Nanobody design against a Brachyspira reverse transcriptase domain-containing protein

The target is a reverse transcriptase domain-containing protein from Brachyspira, or possibly one domain of it.

Target sequence: MPDPLEDEGIEREVEKILLLGNDDENSLNMLDNLRRAILDLNLDLSIKYTDSKGTMSYYGVMTLPALIVNDELISYGEVLDREKIVNILKEKL

Starting nanobody, numbered sequentially along the chain: QVQLVESGGSLVQPGGSLRLSCAASGRTYSLNGMGWFRQAPGKEREFVAAINWFLGTTNYADSAKGRFTLSRDNTKNTVYLQMNSLKPDDTAVYYCAASDYLRNLSSEERYEYWGQGTQVTVSS

Structure prediction before any mutation:
């Protein structure tokens, strides 16, 4: 039962910015810091935000929040401040 | 993981007013804004208005400026489109949409989540 439309949709897309997080305070603070950093750099991107167990397992993440940029795990289990995130994004994007 | 429910569409006479509502539920903390689009029969869907929660900005299509006001209930993840001075040309299905983009929310490609739409008919 081949389905060429499913084949075209199966390829895993690499998110430019993926933040693993939930609704706890640390995750939401990290999300806000990331939003501010994106705006500081005038970037035109979205943030994929999820606590999906499959996604966490794929990147080997056990502790939220975790920042992934261009499929590279940058940090986990800590809240990066706005300025540090700006520097990371300048380097990685 | 976000559901959007529109309400408020109705039949009104030219010059009348309507208020549309859109309630978001689910993982709404990932959203940066919500917008309204509309599609008249035989036409492409077009932007009406959007509000960016993070920047605190609101943008309107030229056809909506001065007549429509978009507002947000901060405590309920609900946006309202107040439509005044309605004209027959405003007849359309109005769709609510939600976005995790921080900029340029007038483009429908920026919206991952959409409601089913609510019919607005402006007719004598």
């Amino acid at each position: 039962m081949p389905d060429p439309l499913e084949d075209e949709g199966i390829e895993r897309e690499v998110e430019k910015i993926l933040l693993l997080g939930n609704d706890d305070e640390n995750s939401l603070n990290m999300l806000d810091n990331l939003r501010r950093a994106i705006l500081d750099l005038n970037l035109d991107l979205s943030i994929k935000y999820t606590d999906s167990k499959g996604t966490m397992s794929y990147y080997g993440v056990m502790t939220l929040p975790a920042l992934i940029v261009n499929d590279e795990l940058i940090s986990y289990g800590e809240v990066l401040d706005r300025e540090k995130i700006v520097n990371i994004l300048k380097e990685k994007l | 993981q976000v559901q959007l429910v529109e309400s408020g569409g109705s039949l009104v006479q030219p010059g009348g007013s309507l208020r549309l509502s859109c309630a978001a539920s689910g993982r709404t903390y990932s959203l940066n804004g919500m917008g309204w689009f509309r599609q008249a029969p035989g036409k492409e869907r077009e932007f009406v208005a959007a509000i960016n929660w993070f920047l605190g900005t609101t943008n309107y299509a030229d056809s909506a400026k001065g007549r429509f006001t978009l507002s947000r209930d901060n405590t309920k993840n609900t946006v309202y489109l107040q439509m005044n001075s309605l004209k027959p040309d405003d007849t359309a299905v109005y769709y609510c949409a939600a976005s995790d983009y921080l900029r340029n929310l007038s483009s429908e490609e920026r919206y991952e989540y959409w409601g089913q739409g609510t019919q607005v008919t402006v007719s004598s």

All structures and binding outcomes here are computed, and none is measured.

1. What happens with Y29N/N32Y in the binder's CDR1? Y29 rests against target N22, D23, L28 and Y49, and its backbone hydrogen-bonds to target R35, as does binder N32. The pair is predicted to bind worse, so the starting design remains the reference, the best design so far. N29 keeps only L28 and the backbone bond, while Y32 bonds to R35 and lies against it. Binder R27 gains a salt bridge to target D23, but CDR3 loses contacts with R35 and L39. The loops may have shifted, though neither swap can be singled out.

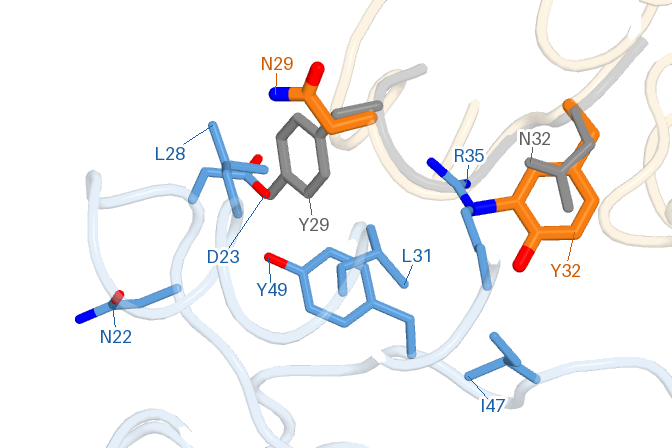
Y29N/N32Y near target L28, R35 and Y49, with old side chains in gray, new ones in orange and target residues in blue. In every panel, a dashed line is a polar contact in that particular model; only those that persist from model to model count as bonds in the text.

2. How does Y101T/L102F fare in CDR3? Y101 lies against target L45 and S46, and L102 against R35, I38 and L39 of a target helix. This step is strongly disfavored by the calculation and is dropped. The model cannot place the binder with confidence, so there are no new contacts to read. Threonine may be too small to replace the ring, phenylalanine too large for the leucine's space, or both.

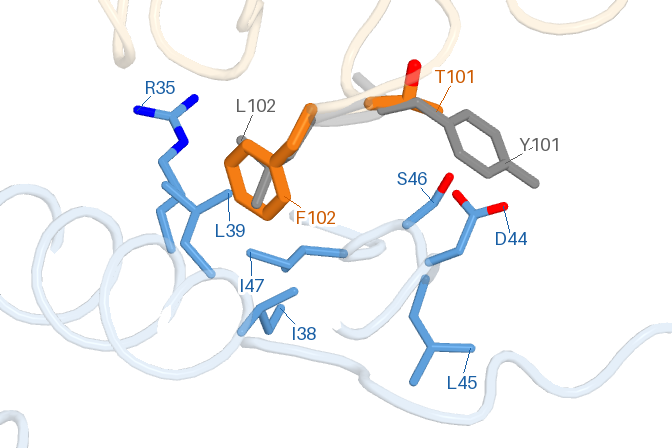
Y101T/L102F beside target R35, I38, L39, L45 and S46.

3. What does D100W/R110K do, also in CDR3? D100 only grazes target S46 and I47, while R110 forms a salt bridge with target D44. The pair is predicted to be advantageous and becomes the reference. W100 lies against target K48 and makes a backbone-to-backbone hydrogen bond with I47, and K110 keeps the salt bridge. Binder Y101 and N104 now press on D44, although R103 loses its bonds to the target backbone and E112 its salt bridge to K48. Replacing a negative charge with a broad ring plausibly suits this acidic target, but the two swaps share the credit.

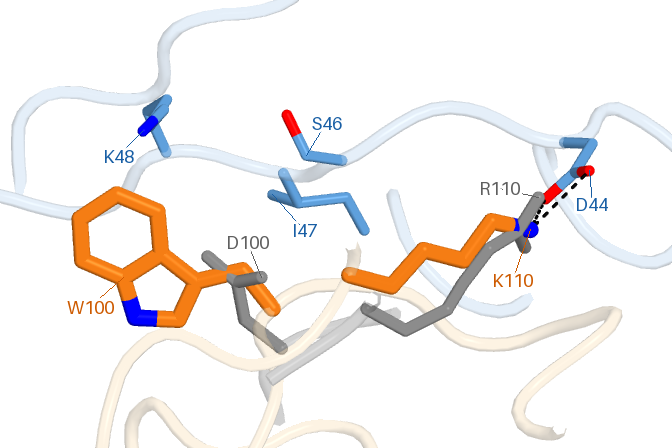
D100W/R110K with target D44, S46, I47 and K48.

4. Does N52Q change anything? N52, in the binder's CDR2, has no consistent contact with the target. The swap is predicted to be tolerated, with about the same result as the reference, and is not carried forward. Glutamine is one methylene longer and just brushes target L39, probably too lightly to matter.

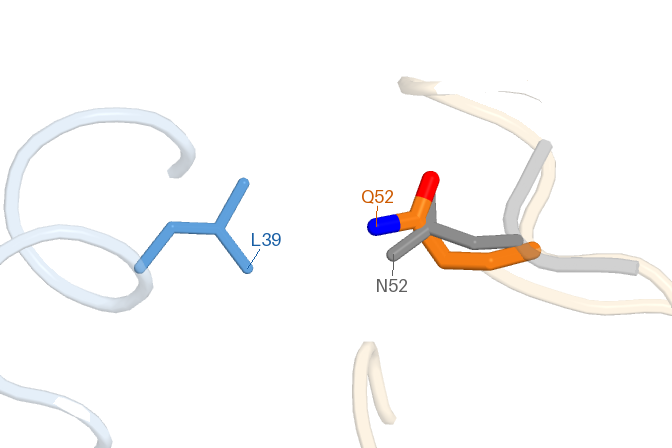
N52Q near target L39.

5. What follows from Y101S on its own? In the reference, the binder's Y101 covers target D44, L45 and S46. The variant is predicted to bind far worse and is set aside. No reliable binding arrangement emerges. Serine keeps a hydroxyl but gives up the ring, which suggests that this target loop needs a broad surface laid against it. Losing that ring might also have been enough to account for step 2.

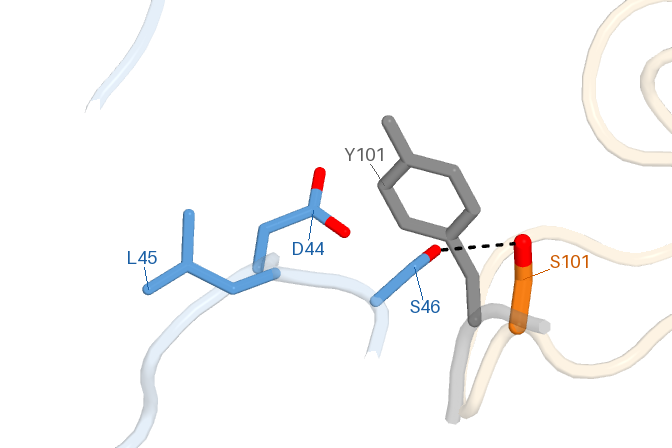
Y101S beside target D44, L45 and S46.

6. What about arginine in place of two tyrosines, Y29R/Y101R? Binder Y29 touches target N22, D23, L28, Y49 and R35, while Y101 covers D44 through S46. The combination is computed to be highly unfavorable, and the reference stands. The binder again has no dependable placement, even though both positions lie near target aspartates. Every variant lacking Y101 has behaved this way, so that loss is the likely cause, but the effect of R29 cannot be separated.

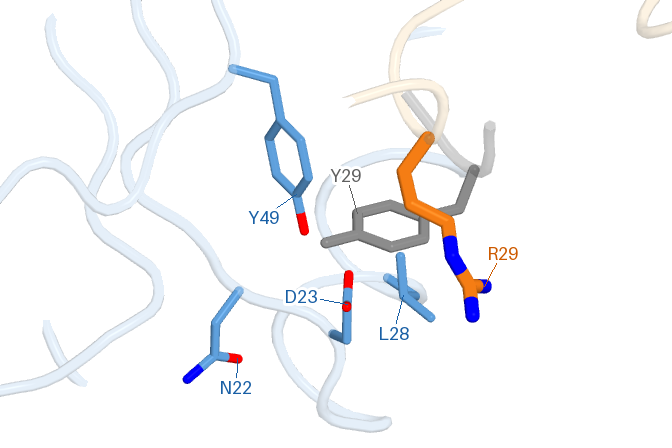
Y29R, one of the two swaps, near target N22, D23, L28 and Y49.

7. How does L55F perform in CDR2? The binder's L55 sits against L39 on the target helix. The calculation disfavors the swap, and leucine stays. F55 touches the same L39 and reaches nothing new. The contacts do not explain the decline, though a rigid ring may fit awkwardly next to binder F54, which already leans on that residue.

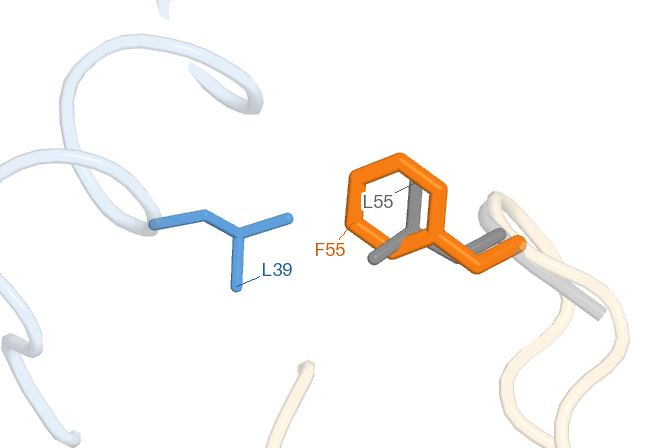
L55F next to target L39.

8. What comes of R103L in CDR3? R103 hydrogen-bonds to target N42 and lies against it. The leucine variant is predicted to bind better and takes over as the reference. L103 gives up the hydrogen bond but nestles against target L39, N42 and D44. A compact nonpolar side chain probably covers this spot at the end of the helix more cheaply than arginine, whose charged tip must shed water to enter an interface.

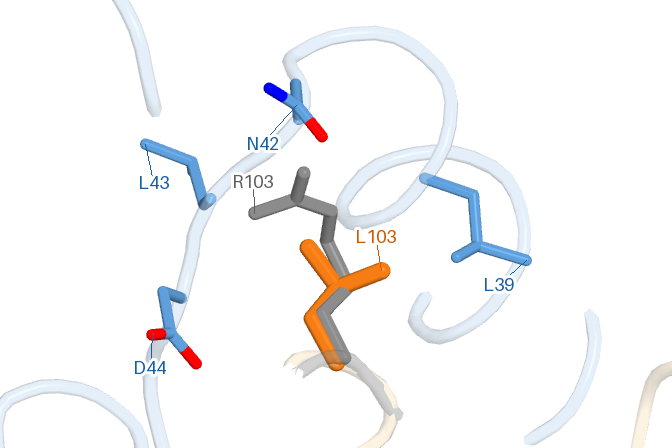
R103L among target L39, N42, L43 and D44.

9. And what of the neighboring swap, N104Y? The binder's N104 both touches target D44 and hydrogen-bonds to it. This change is predicted to be severely damaging and is discarded. Y104 still touches D44, but the hydrogen bond is gone, and binder L103 loses its own contact with that aspartate. The short amide seems to meet the carboxylate at the right distance, whereas tyrosine probably overshoots and disturbs the loop.

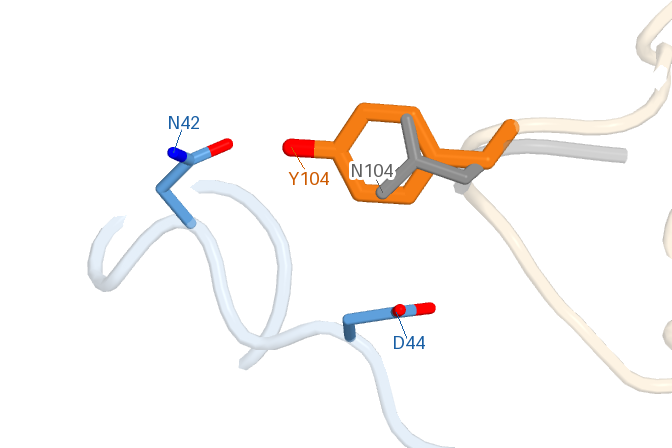
N104Y near target N42 and D44.

10. What is the effect of L31E in CDR1? The binder's L31 meets the target only through a backbone hydrogen bond to R35. The swap is computed to be unfavorable and is not kept. E31 merely skims R35, with no salt bridge and no backbone bond. Binder L103 also slips off target L39, while E112 regains its salt bridge to K48. The leucine may help hold CDR1 in the shape that presents its backbone to the target.

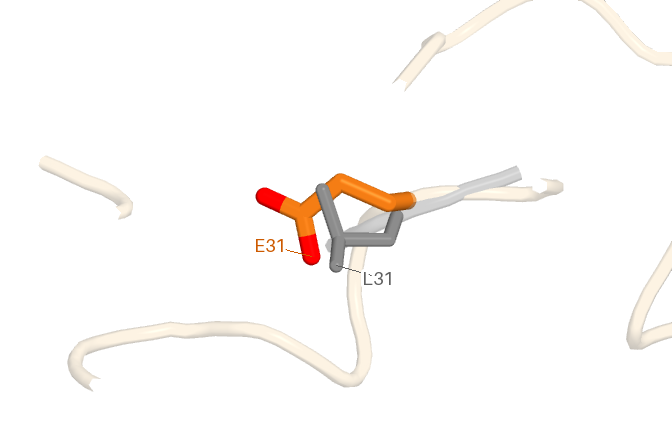
L31E in the binder, with no target residue close enough to be drawn.

11. How does L103M compare? The binder's L103 rests on target L39, N42 and D44. The calculation finds essentially no difference, so the reference keeps leucine. M103 holds all three contacts and adds target L43. Both side chains are nonpolar and similar in volume, which probably makes them interchangeable here, and touching one more residue brings no evident gain.

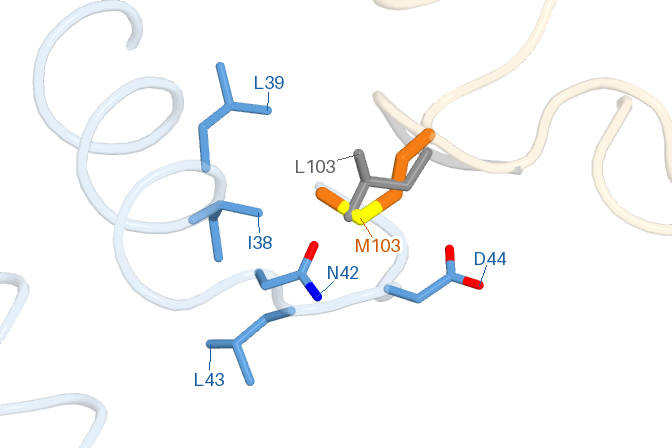
L103M with target L39, N42, L43 and D44.

12. What does the charge reversal E112K do in CDR3? E112 began with a salt bridge to target K48 but has no lasting contact in the reference. The swap is favored by the calculation, and this design is the new reference. K112 has no lasting contact either, so direct interactions do not account for the gain. A reasonable inference is attraction at longer range, since the target carries many more acidic residues than basic ones.

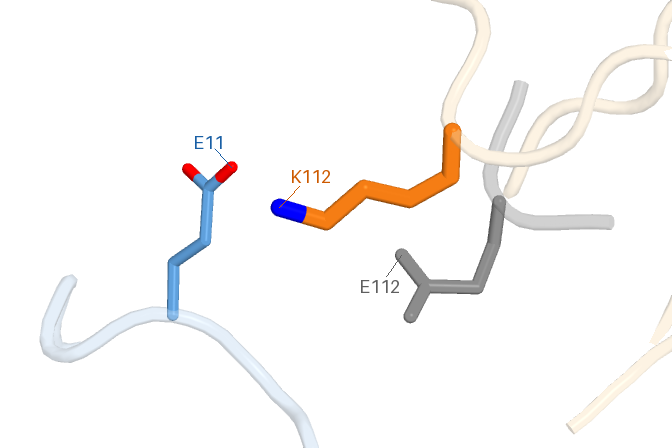
E112K near target E11.

13. What happens when L31F puts an aromatic ring in CDR1? As before, the binder's L31 contributes a backbone hydrogen bond to target R35. The variant is predicted to bind worse, and leucine is retained. F31 preserves that bond, so the contacts leave the result unexplained. Together with step 10, it suggests that leucine's particular size and shape support the loop, and that being nonpolar is not sufficient.

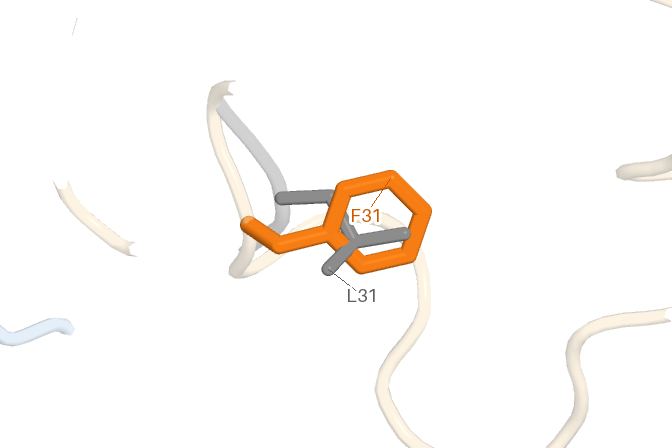
L31F in the binder, with no target residue within drawing range.

14. How does W100E turn out? The binder's W100 now spreads across target E15, S46, I47 and K48, with its backbone bonded to that of I47. The calculation disfavors this swap by a wide margin, and tryptophan stays. E100 makes only glancing contact with L45, S46 and I47, and binder K112 ends up near the like charge of target K48. Glutamate forms no salt bridge with K48 and resembles the original aspartate in its sparse contacts. The large ring probably both supplies packing and steadies the backbone pairing.

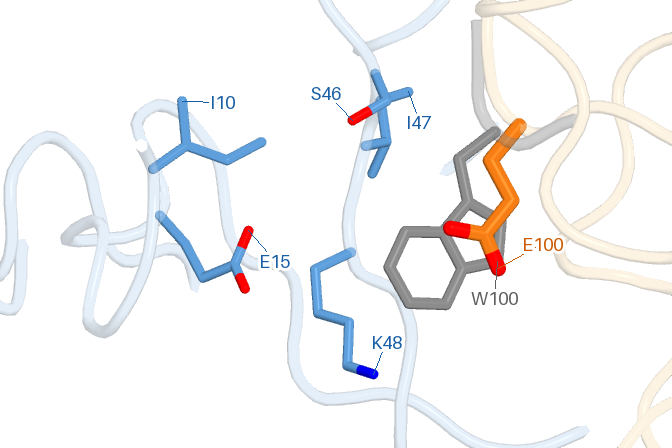
W100E facing target E15, S46, I47 and K48.

15. Where does L103Y lead? In the reference, the binder's L103 still lies against target L39, N42 and D44. The swap is predicted to be very damaging and is left behind. Yet Y103 keeps those contacts, adds target L43, and hydrogen-bonds to N42 and the backbone of L39. The contacts alone give no reason for such a drop. Since leucine and methionine both outperform arginine and tyrosine, the site seems to prefer a medium nonpolar side chain to a larger one with a polar tip.

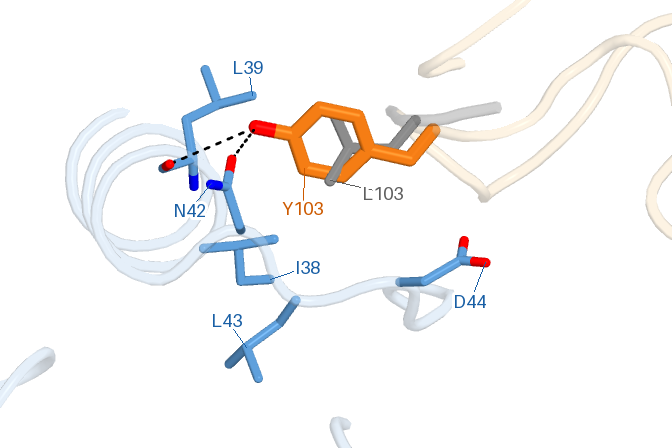
L103Y among target L39, N42, L43 and D44.

16. What results from Y29Q/L55E, spanning CDR1 and CDR2? Y29 lies against target N22, D23, L28 and Y49 and bonds to R35 through its backbone, while L55 touches target L39. The pair is computed to be favorable and is adopted as the reference. Q29 keeps only L28 and the backbone bond, E55 still touches L39, and binder W100 stops packing against target I47. The contacts do not explain the gain, and neither swap is tested alone. Q29 holds the same contacts as N29 in step 1, so losing the tyrosine need not have caused that earlier decline.

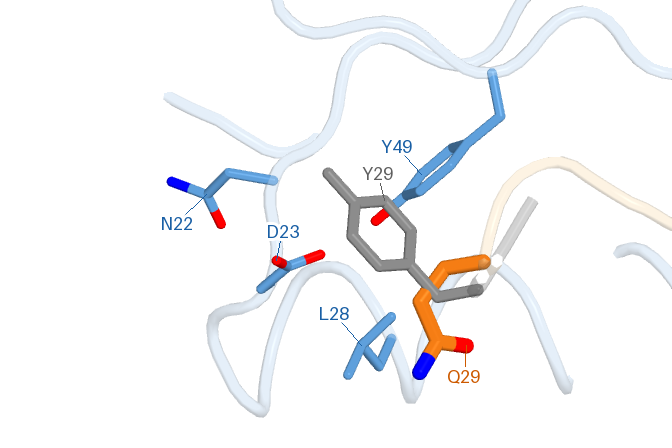
Y29Q, one of the two swaps, near target N22, D23, L28 and Y49.

The best design overall carries Y29Q/L55E/D100W/R103L/R110K/E112K. It is predicted to bind far better than the starting nanobody, and its interface is modelled with confidence.

Final sequence: QVQLVESGGSLVQPGGSLRLSCAASGRTQSLNGMGWFRQAPGKEREFVAAINWFEGTTNYADSAKGRFTLSRDNTKNTVYLQMNSLKPDDTAVYYCAASWYLLNLSSEEKYKYWGQGTQVTVSS

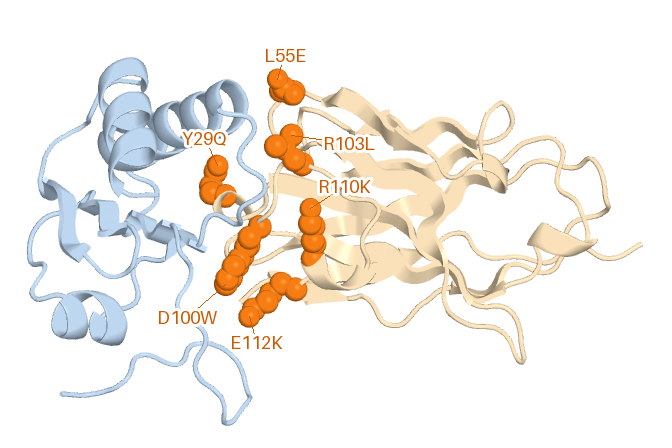
The whole final complex, with the target in pale blue, the binder in pale orange and side chains that differ from the start as orange spheres.

The predictions favor a binder whose CDR3 covers the target from the helix at R35 through the loop at D44 to the strand at K48. They call for large aromatics at binder 100 and 101: tryptophan against target E15 and K48, with its backbone paired to I47, and tyrosine across D44 through S46. Leucine at 102 covers target R35, I38 and L39, and leucine or methionine suits 103, beside L39 and N42. Target D44 is met by the short amide of binder N104 and the charge of K110. Lysine is also preferred to glutamate at 112, and in the final model it forms a salt bridge with target D7.

In the other loops, the modelled interface uses hydrogen bonds to target R35 from binder N32 and the backbones of 29 and 31, with leucine preferred at 31. Binder R27 pairs with target D51 and F54 lies along the helix, though neither is varied. Glutamine at 29 and glutamate at 55 are favored as a pair. The calculations argue against an acidic residue at 100, giving up Y101, and aromatic rings at 31, 55, 103 or 104, even where a ring adds contacts.